The surface that the binder covers combines hydrophobic helical side chains, exposed glutamates and glycine-containing loops. It belongs to an XRE-family transcriptional regulator from Euryarchaeota, possibly to a single domain of it, and the binder is a nanobody (VHH). All structures, and all judgements of whether binding rises, falls or holds, come from computation rather than measurement.

Target sequence: MGLKSPCEEVALKVLPMIRGELARELVERGLSKKEVAEILGVTVAAISQYTKGKRGVLKDERIRENIKDLAEEIVSGKIKGDDLSRKICEICGMIRKNAEQS

Starting nanobody: QVQLQESGGGLVQPGGSLRLSCAASGLTFSSYFVSWYRQAPGKERELVATTLPNGDVTQYADSVKGRFTISRDNAKNTVSLQMNSLKPEDTAVYYCNLGRYRRGYYYDYWGQGTQVTVSS

Computed backbone of the complex, before any changes:
Amino acid sequence: MGLKSPCEEVALKVLPMIRGELARELVERGLSKKEVAEILGVTVAAISQYTKGKRGVLKDERIRENIKDLAEEIVSGKIKGDDLSRKICEICGMIRKNAEQS
Amino acid sequence: QVQLQESGGGLVQPGGSLRLSCAASGLTFSSYFVSWYRQAPGKERELVATTLPNGDVTQYADSVKGRFTISRDNAKNTVSLQMNSLKPEDTAVYYCNLGRYRRGYYYDYWGQGTQVTVSS
């Protein structure tokens, strides 16, 4: 029985934004759109839409820095097992805390 | 039938060089991240170097930067680790690792390892 995180509860609202920023960062670091789609569990069509879309939807610089750090860890081979899902949930948590403060 | 076989290990003097190779079969090699790891006696396994599927190098451990070079040949399904200016601290079993992400989970294969010994 798996645990639910706050990130999973907001998945419809926040997760697509995180995936979009992360997809752009991964493509910039040399992964193909097919590879990024496999990593993120989405279609290649979705990746194409993300990479054509407007950058900076997530305005918080600290959030963007965390997404860049995650992309770097992915391409460096530092993310193992289910660590990617956990780190994405951590970023969702940061976004939720920022929303609570505004 | 995925098979990974490392080769090229051995005994070498400090300051010497070795070239490790890892040959892969039973998979679409060009779809995988390829990494070298090493494990010294009594220590945890550590990441040494990583390449992307396209061959770009994205990581070297600080302890090996400038001395080790990872490269891959997708046509031959091989990855190599050129190790120069070897030090006794580089003594370890070296493993190749091929991995890929799927829906946020990292799945990988490991070779059996090849021993590198840098004698003082």

Residues are numbered sequentially along each chain, not by an antibody scheme. Each trial makes replacements in the nanobody and is compared with the baseline, the best design so far, which carries over unless a new one is named.

Trial 1 pairs T58N in CDR2 with R102Y in CDR3 and ranks worse than the starting design. T58 rests against target V75 and hydrogen-bonds to its backbone, while R102 only grazes target E38. Asparagine lacks threonine's methyl group, which may weaken the packing, but the variant has no reliable pose to show this.

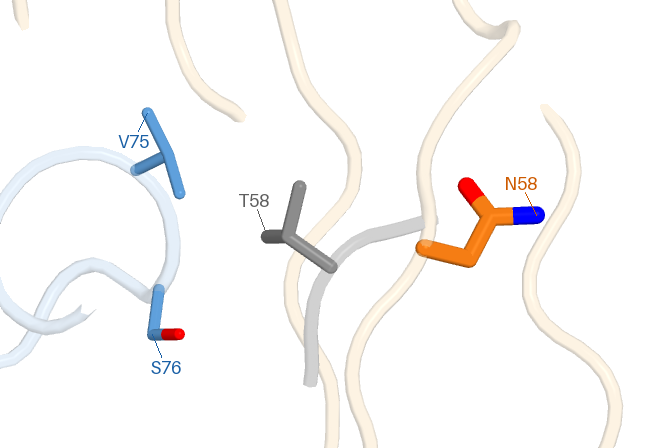
T58N near target V75 and S76, overlaid on the earlier pose, with the old side chain gray, the new one orange and target residues blue. Each close-up shows one of several predicted models, with close polar atoms joined by dashes; some don't hold up in repeat predictions, and the text doesn't count them.

In trial 2, L52F in CDR2 and G104E in CDR3 are predicted to impair binding. L52 nestles against target G30, L31 and V75, and G104 forms a backbone hydrogen bond with target I39. The new pose is uncertain, but a ring could crowd the first site, and a charge may suit the nonpolar surroundings of the second poorly.

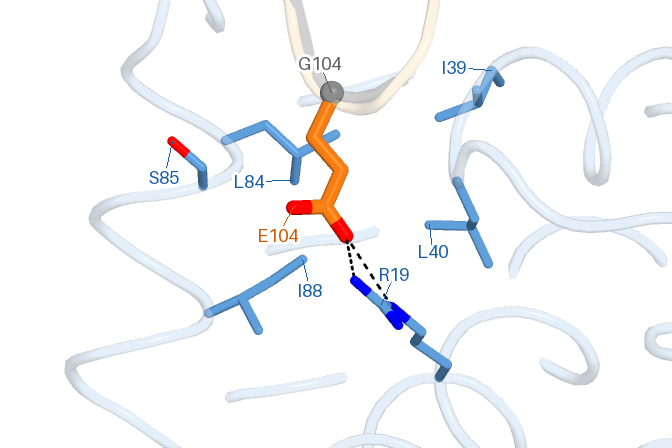
G104E near target I39, L40 and L84.

Trial 3 combines F33R in CDR1 with Y105E in CDR3 and scores below the baseline. F33 covers target L31 and V75, and Y105 lies over target G81 and D82. No dependable pose emerges. Plausibly, arginine is a poor partner for hydrophobic side chains, or glutamate is repelled by D82.

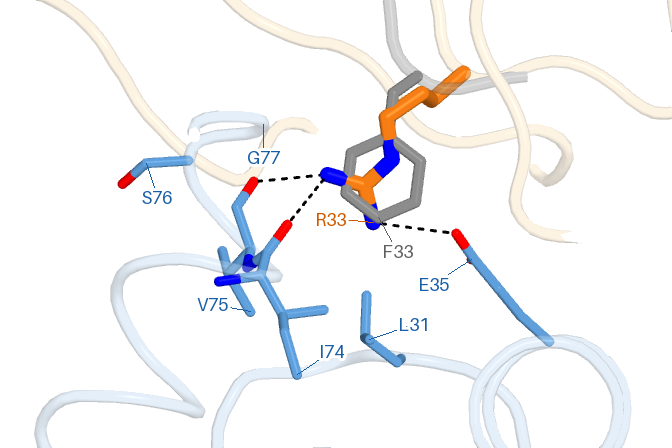
F33R near target L31, I74 and V75.

With V34A in CDR1 and R102L in trial 4, computed binding goes up. Position 34 has no lasting target contact before or after, and leucine at 102 brushes target E38 just as arginine does. The contacts do not explain the gain. Both replacements enter the baseline.

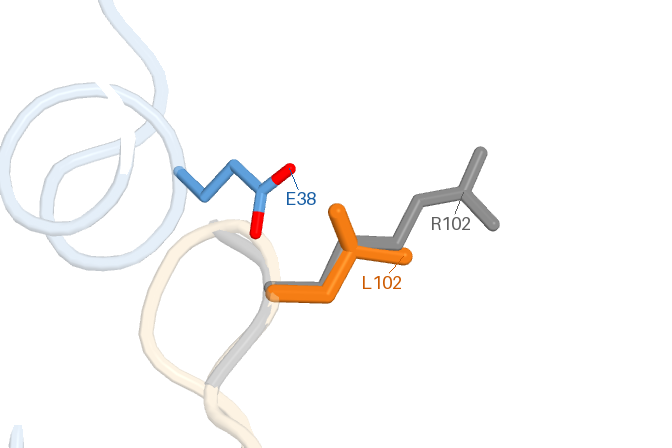
R102L beside target E38.

Trial 5 introduces N54A in CDR2 and R100M in CDR3, which are predicted to diminish binding sharply. N54 hydrogen-bonds to the backbone of target G30, and R100 forms a salt bridge with target E38. Neither new side chain can make the same bond, so either loss could explain why the variant cannot be placed with confidence.

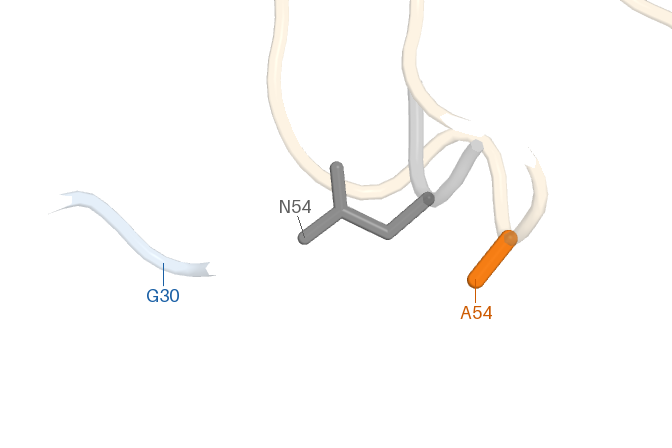
N54A beside target G30.

Q59S in CDR2, tested alone in trial 6, ranks worse. Glutamine hydrogen-bonds to target S76 and lies against both it and K78, whereas serine keeps only the packing with S76. The shorter side chain apparently cannot reach far enough.

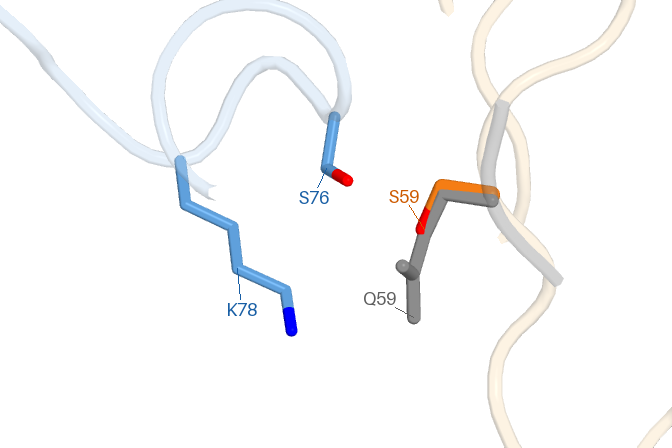
Q59S near target S76 and K78.

Trial 7, with F33Y and Y105D, scores far below the baseline. F33 sits against target V75, and Y105 against target G81 and D82. Without a trustworthy pose the cause stays open: tyrosine brings a hydroxyl to a hydrophobic patch, and aspartate trades a broad ring for a negative charge near D82.

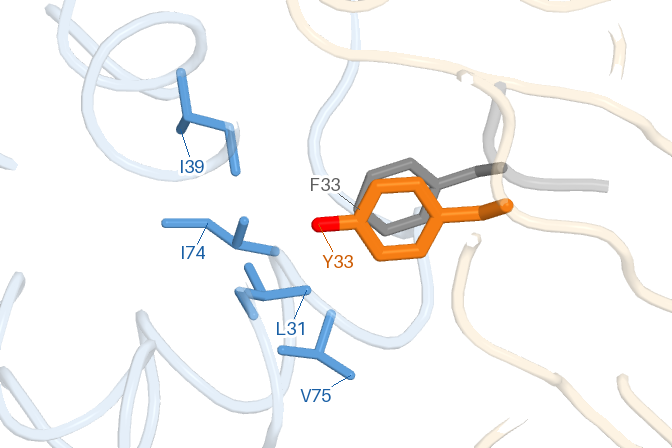
F33Y near target L31, I74 and V75.

Trial 8 makes N97R and D108Q in CDR3, and computed binding drops steeply. Both original residues make only glancing contact with target K80, too little to explain the drop, and the new pose is unresolved. The added net positive charge near a lysine, or a disturbed CDR3 base, may be responsible.

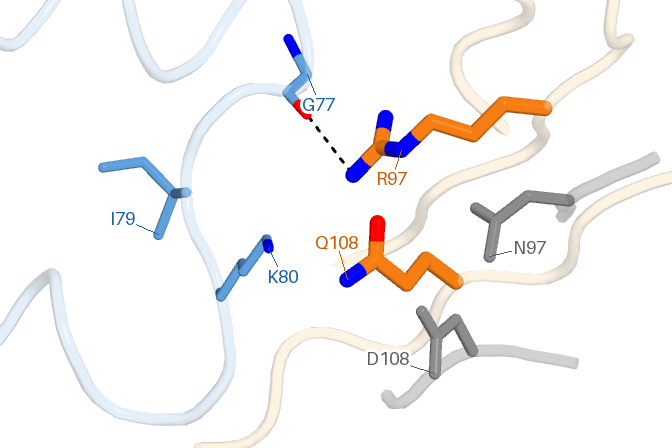
N97R and D108Q near target I79 and K80.

In trial 9, P53N in CDR2 is predicted to impair binding severely. The proline presses against target E35, and without it no convincing pose is found. Its ring may both supply that contact and hold CDR2 in shape, which the more flexible asparagine would do less well.

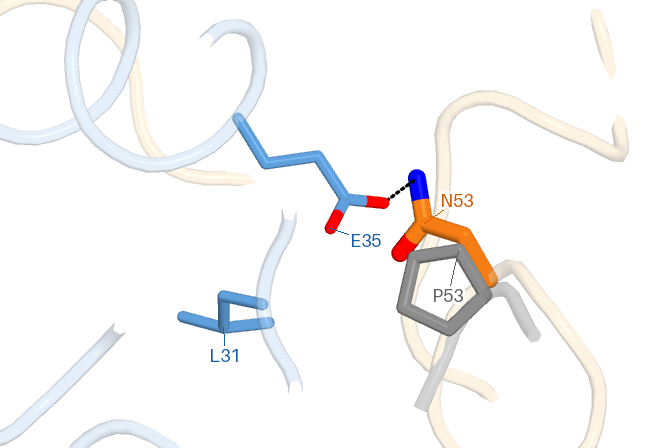
P53N near target L31 and E35.

G104D and Y105R together rank much worse in trial 10. They put charges where G104 bonds to the backbone of target I39 and Y105 covers target G81 and D82. Arginine might be expected to pair with D82, yet no reliable pose results. Losing the ring or forcing aspartate among nonpolar residues could outweigh any attraction.

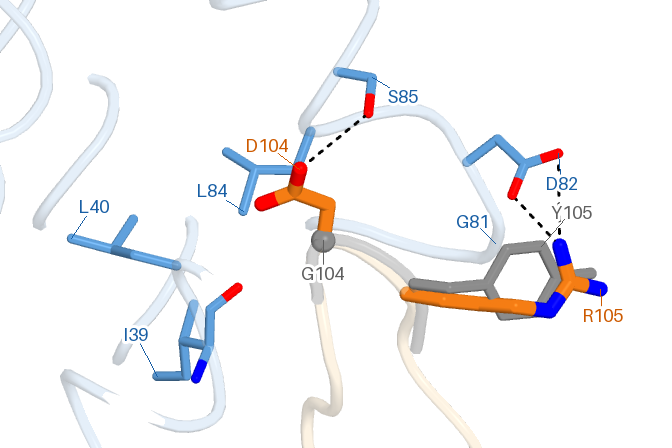
G104D and Y105R near target I39, L40, G81 and D82.

Trial 11 tests G104Y, which is predicted to boost binding greatly. Tyrosine keeps the backbone bond to target I39, adds a hydrogen bond to the backbone of target L40, and settles against target L40, L84 and I88. Filling this hydrophobic site, which glycine leaves empty, appears to outweigh the loss of packing between binder L47 and target K78 and between binder R103 and target G41. This variant becomes the baseline.

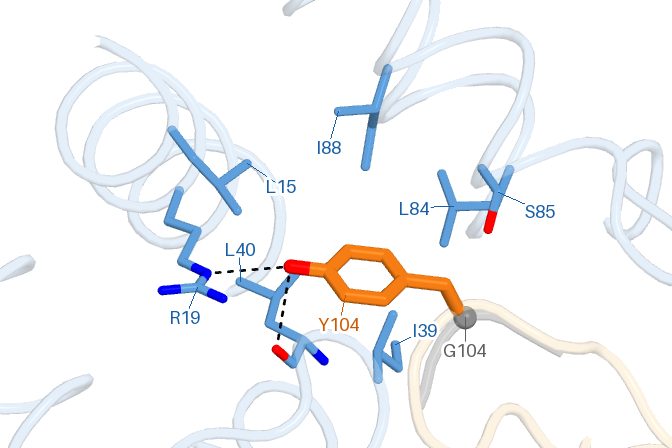
G104Y among target I39, L40, L84 and I88.

In trial 12, the CDR3 replacements Y101I and Y106R score above the baseline. Isoleucine retains contact with target I39 but gives up tyrosine's packing and hydrogen bonds with target I74 and I79. R106 keeps the packing on target K80 and the backbone bond with target G81, and adds a hydrogen bond to the I79 backbone. Binder F33 now reaches target I74, and binder L102 packs against target E38. The neighbours may thus compensate for the smaller residue at 101, though neither replacement can be credited alone. Both are carried forward.

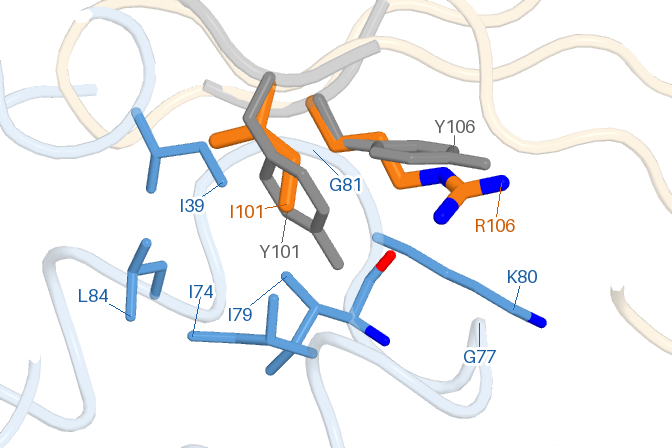
Y101I and Y106R near target I39, I74, I79 and K80.

Trial 13 brings in L52I and D108P, and computed binding falls a long way. L52 fits against target G30, L31 and V75, while D108 has no persistent target contact. The pose becomes uncertain; isoleucine's branching may spoil the fit, or proline may distort the end of CDR3.

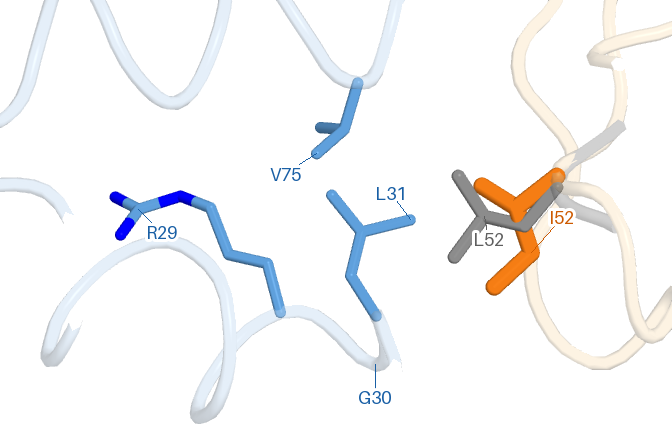
L52I near target G30, L31 and V75, overlaid on the earlier pose.

D56N in CDR2 and the reversion R106Y rank worse in trial 14. Position 56 makes no stable target contact in either form. Y106 packs along target I79, K80 and G81 and hydrogen-bonds to K80, but lacks arginine's bond to the I79 backbone. Binder N54 and T58 also lose hold of target G30 and V75, respectively, so a loosened CDR2 may contribute.

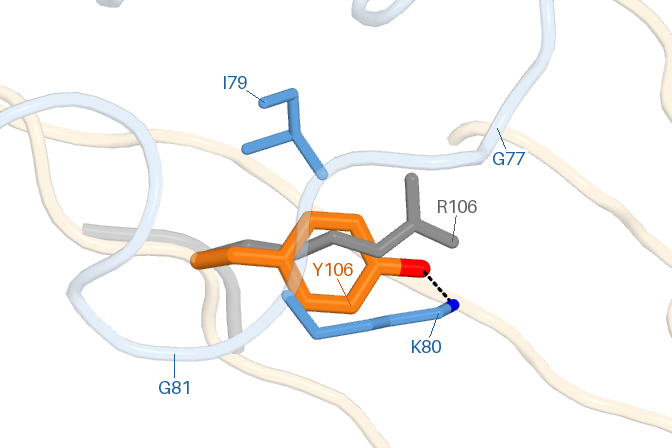
R106Y beside target I79, K80 and G81.

Trial 15 changes CDR3 with L102N and R103Y and is predicted to diminish binding. N102 only skims target E38, where leucine packs. Y103 exchanges a backbone bond with target E38 for one with target S85 and lies against target L40, S85 and I88, while binder Y104 loses its contacts with target I39 and L40. The new ring seems to compete with Y104 for one site.

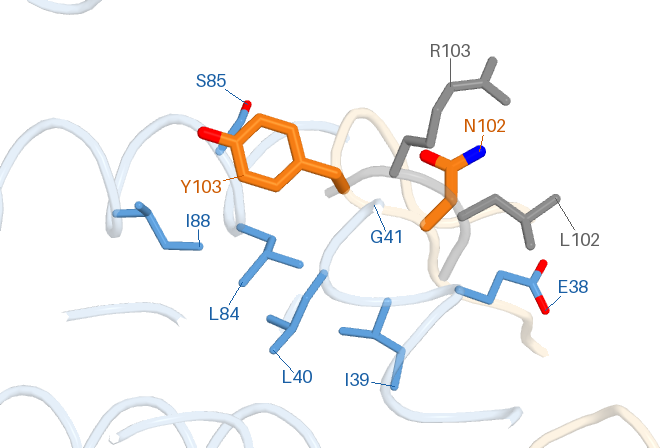
R103Y and L102N near target E38, L40, S85 and I88.

Trial 16 joins F33R and L52F and scores well below the baseline, with no credible pose. The original residues share target L31 and V75, and F33 also touches target I74. Adding charge and bulk probably disrupts this patch, although neither replacement is tested alone.

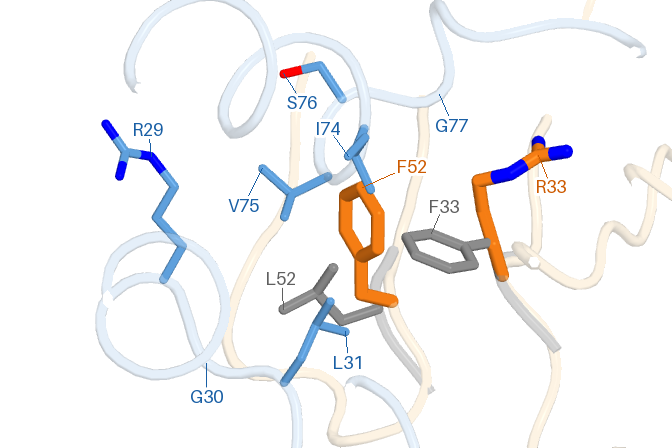
F33R and L52F near target L31, I74 and V75, overlaid on the earlier pose.

With Q59E and Y104F in trial 17, computed binding is essentially unchanged. E59 stays against target S76 and gains a salt bridge with target K78, and binder D108 gains one with target K80. F104 still packs against target L40, L84 and I88 but loses the hydrogen bond to L40 and the contact with target S85. The ring may matter more than its hydroxyl, or gains and losses may cancel. Neither replacement is kept.

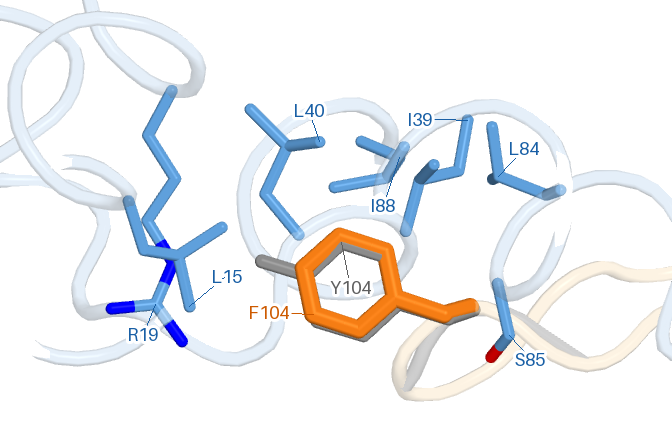
Y104F among target L40, L84 and I88.

In trial 18, T58L and R106H rank far worse, and the pose is indeterminate. Leucine lacks the hydroxyl with which T58 can bond to the backbone of target V75. Histidine, shorter than arginine, may fail to reach the backbone of target I79.

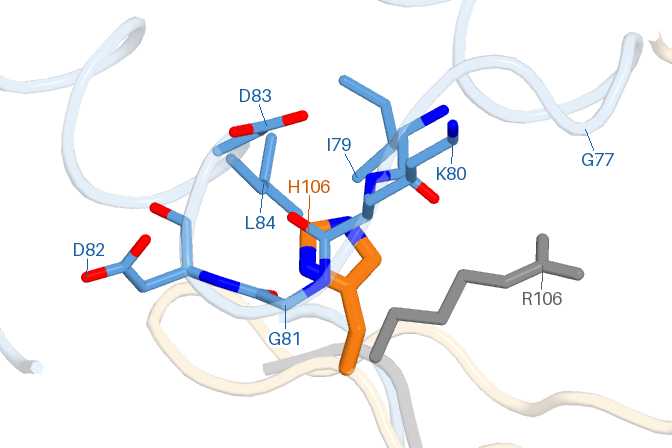
R106H near target I79, K80 and G81, overlaid on the earlier pose.

Trial 19 applies Y104G and Y105E, which are predicted to impair binding heavily. Glycine makes backbone hydrogen bonds with target I39 and S85 but vacates the site formed by target L40, L84 and I88, and E105 scarcely meets target G81 and D82. Binder I101 gains contact with target I79, while binder L102 loses its packing on target E38. The loss of ring packing is the likeliest cause.

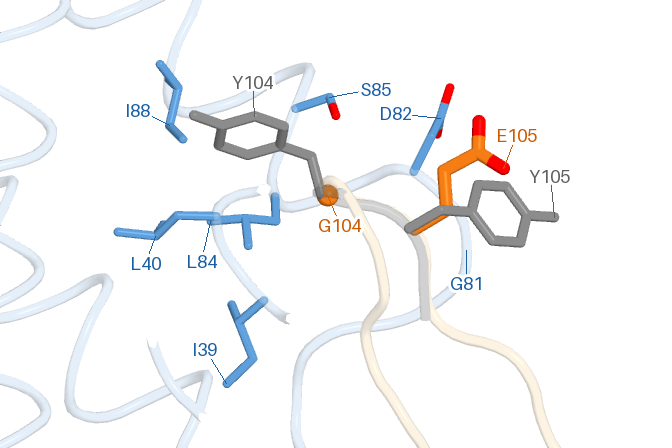
Y104G and Y105E near target L40, G81, D82 and L84.

The best design overall comes from trial 12 and carries V34A, Y101I, R102L, G104Y and Y106R. It ranks far better than the start, and its interface is modelled with confidence.

Final nanobody: QVQLQESGGGLVQPGGSLRLSCAASGLTFSSYFASWYRQAPGKERELVATTLPNGDVTQYADSVKGRFTISRDNAKNTVSLQMNSLKPEDTAVYYCNLGRILRYYRYDYWGQGTQVTVSS

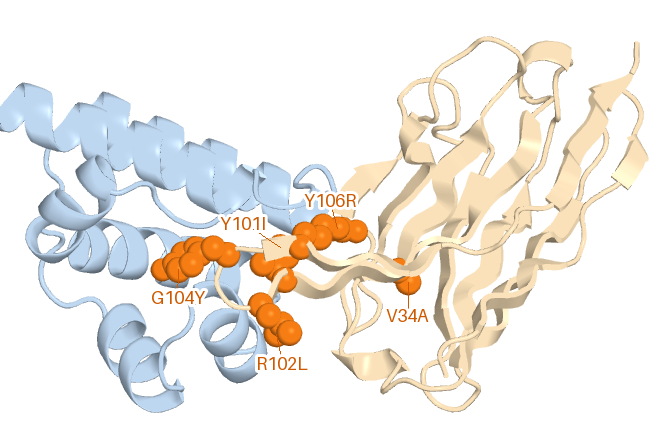
The final complex, with the target pale blue, the binder pale orange and side chains that differ from the start as orange spheres.

Against this target, the predictions favor covering two hydrophobic patches while hydrogen-bonding to the exposed backbone beside them. The patch of target L40, L84 and I88 is best served by an aromatic ring at binder position 104, either tyrosine or possibly phenylalanine. That of target L31, I74 and V75 suits binder F33 and L52. Single replacements also support proline at 53, against target E35, and a long polar side chain at 59, near target S76 and K78.

Evidence from paired replacements is less direct. It favors the hydrogen-bonding N54 and T58 in CDR2 and, in CDR3, R100 opposite target E38, aliphatic residues at 101 and 102, Y105 over target G81 and D82, and R106 reaching the backbone of target I79. The predictions argue against charges at binder positions 33, 104 and 105, a reshaped side chain at 52, a competing ring at 103, and added positive charge or proline at the base of CDR3.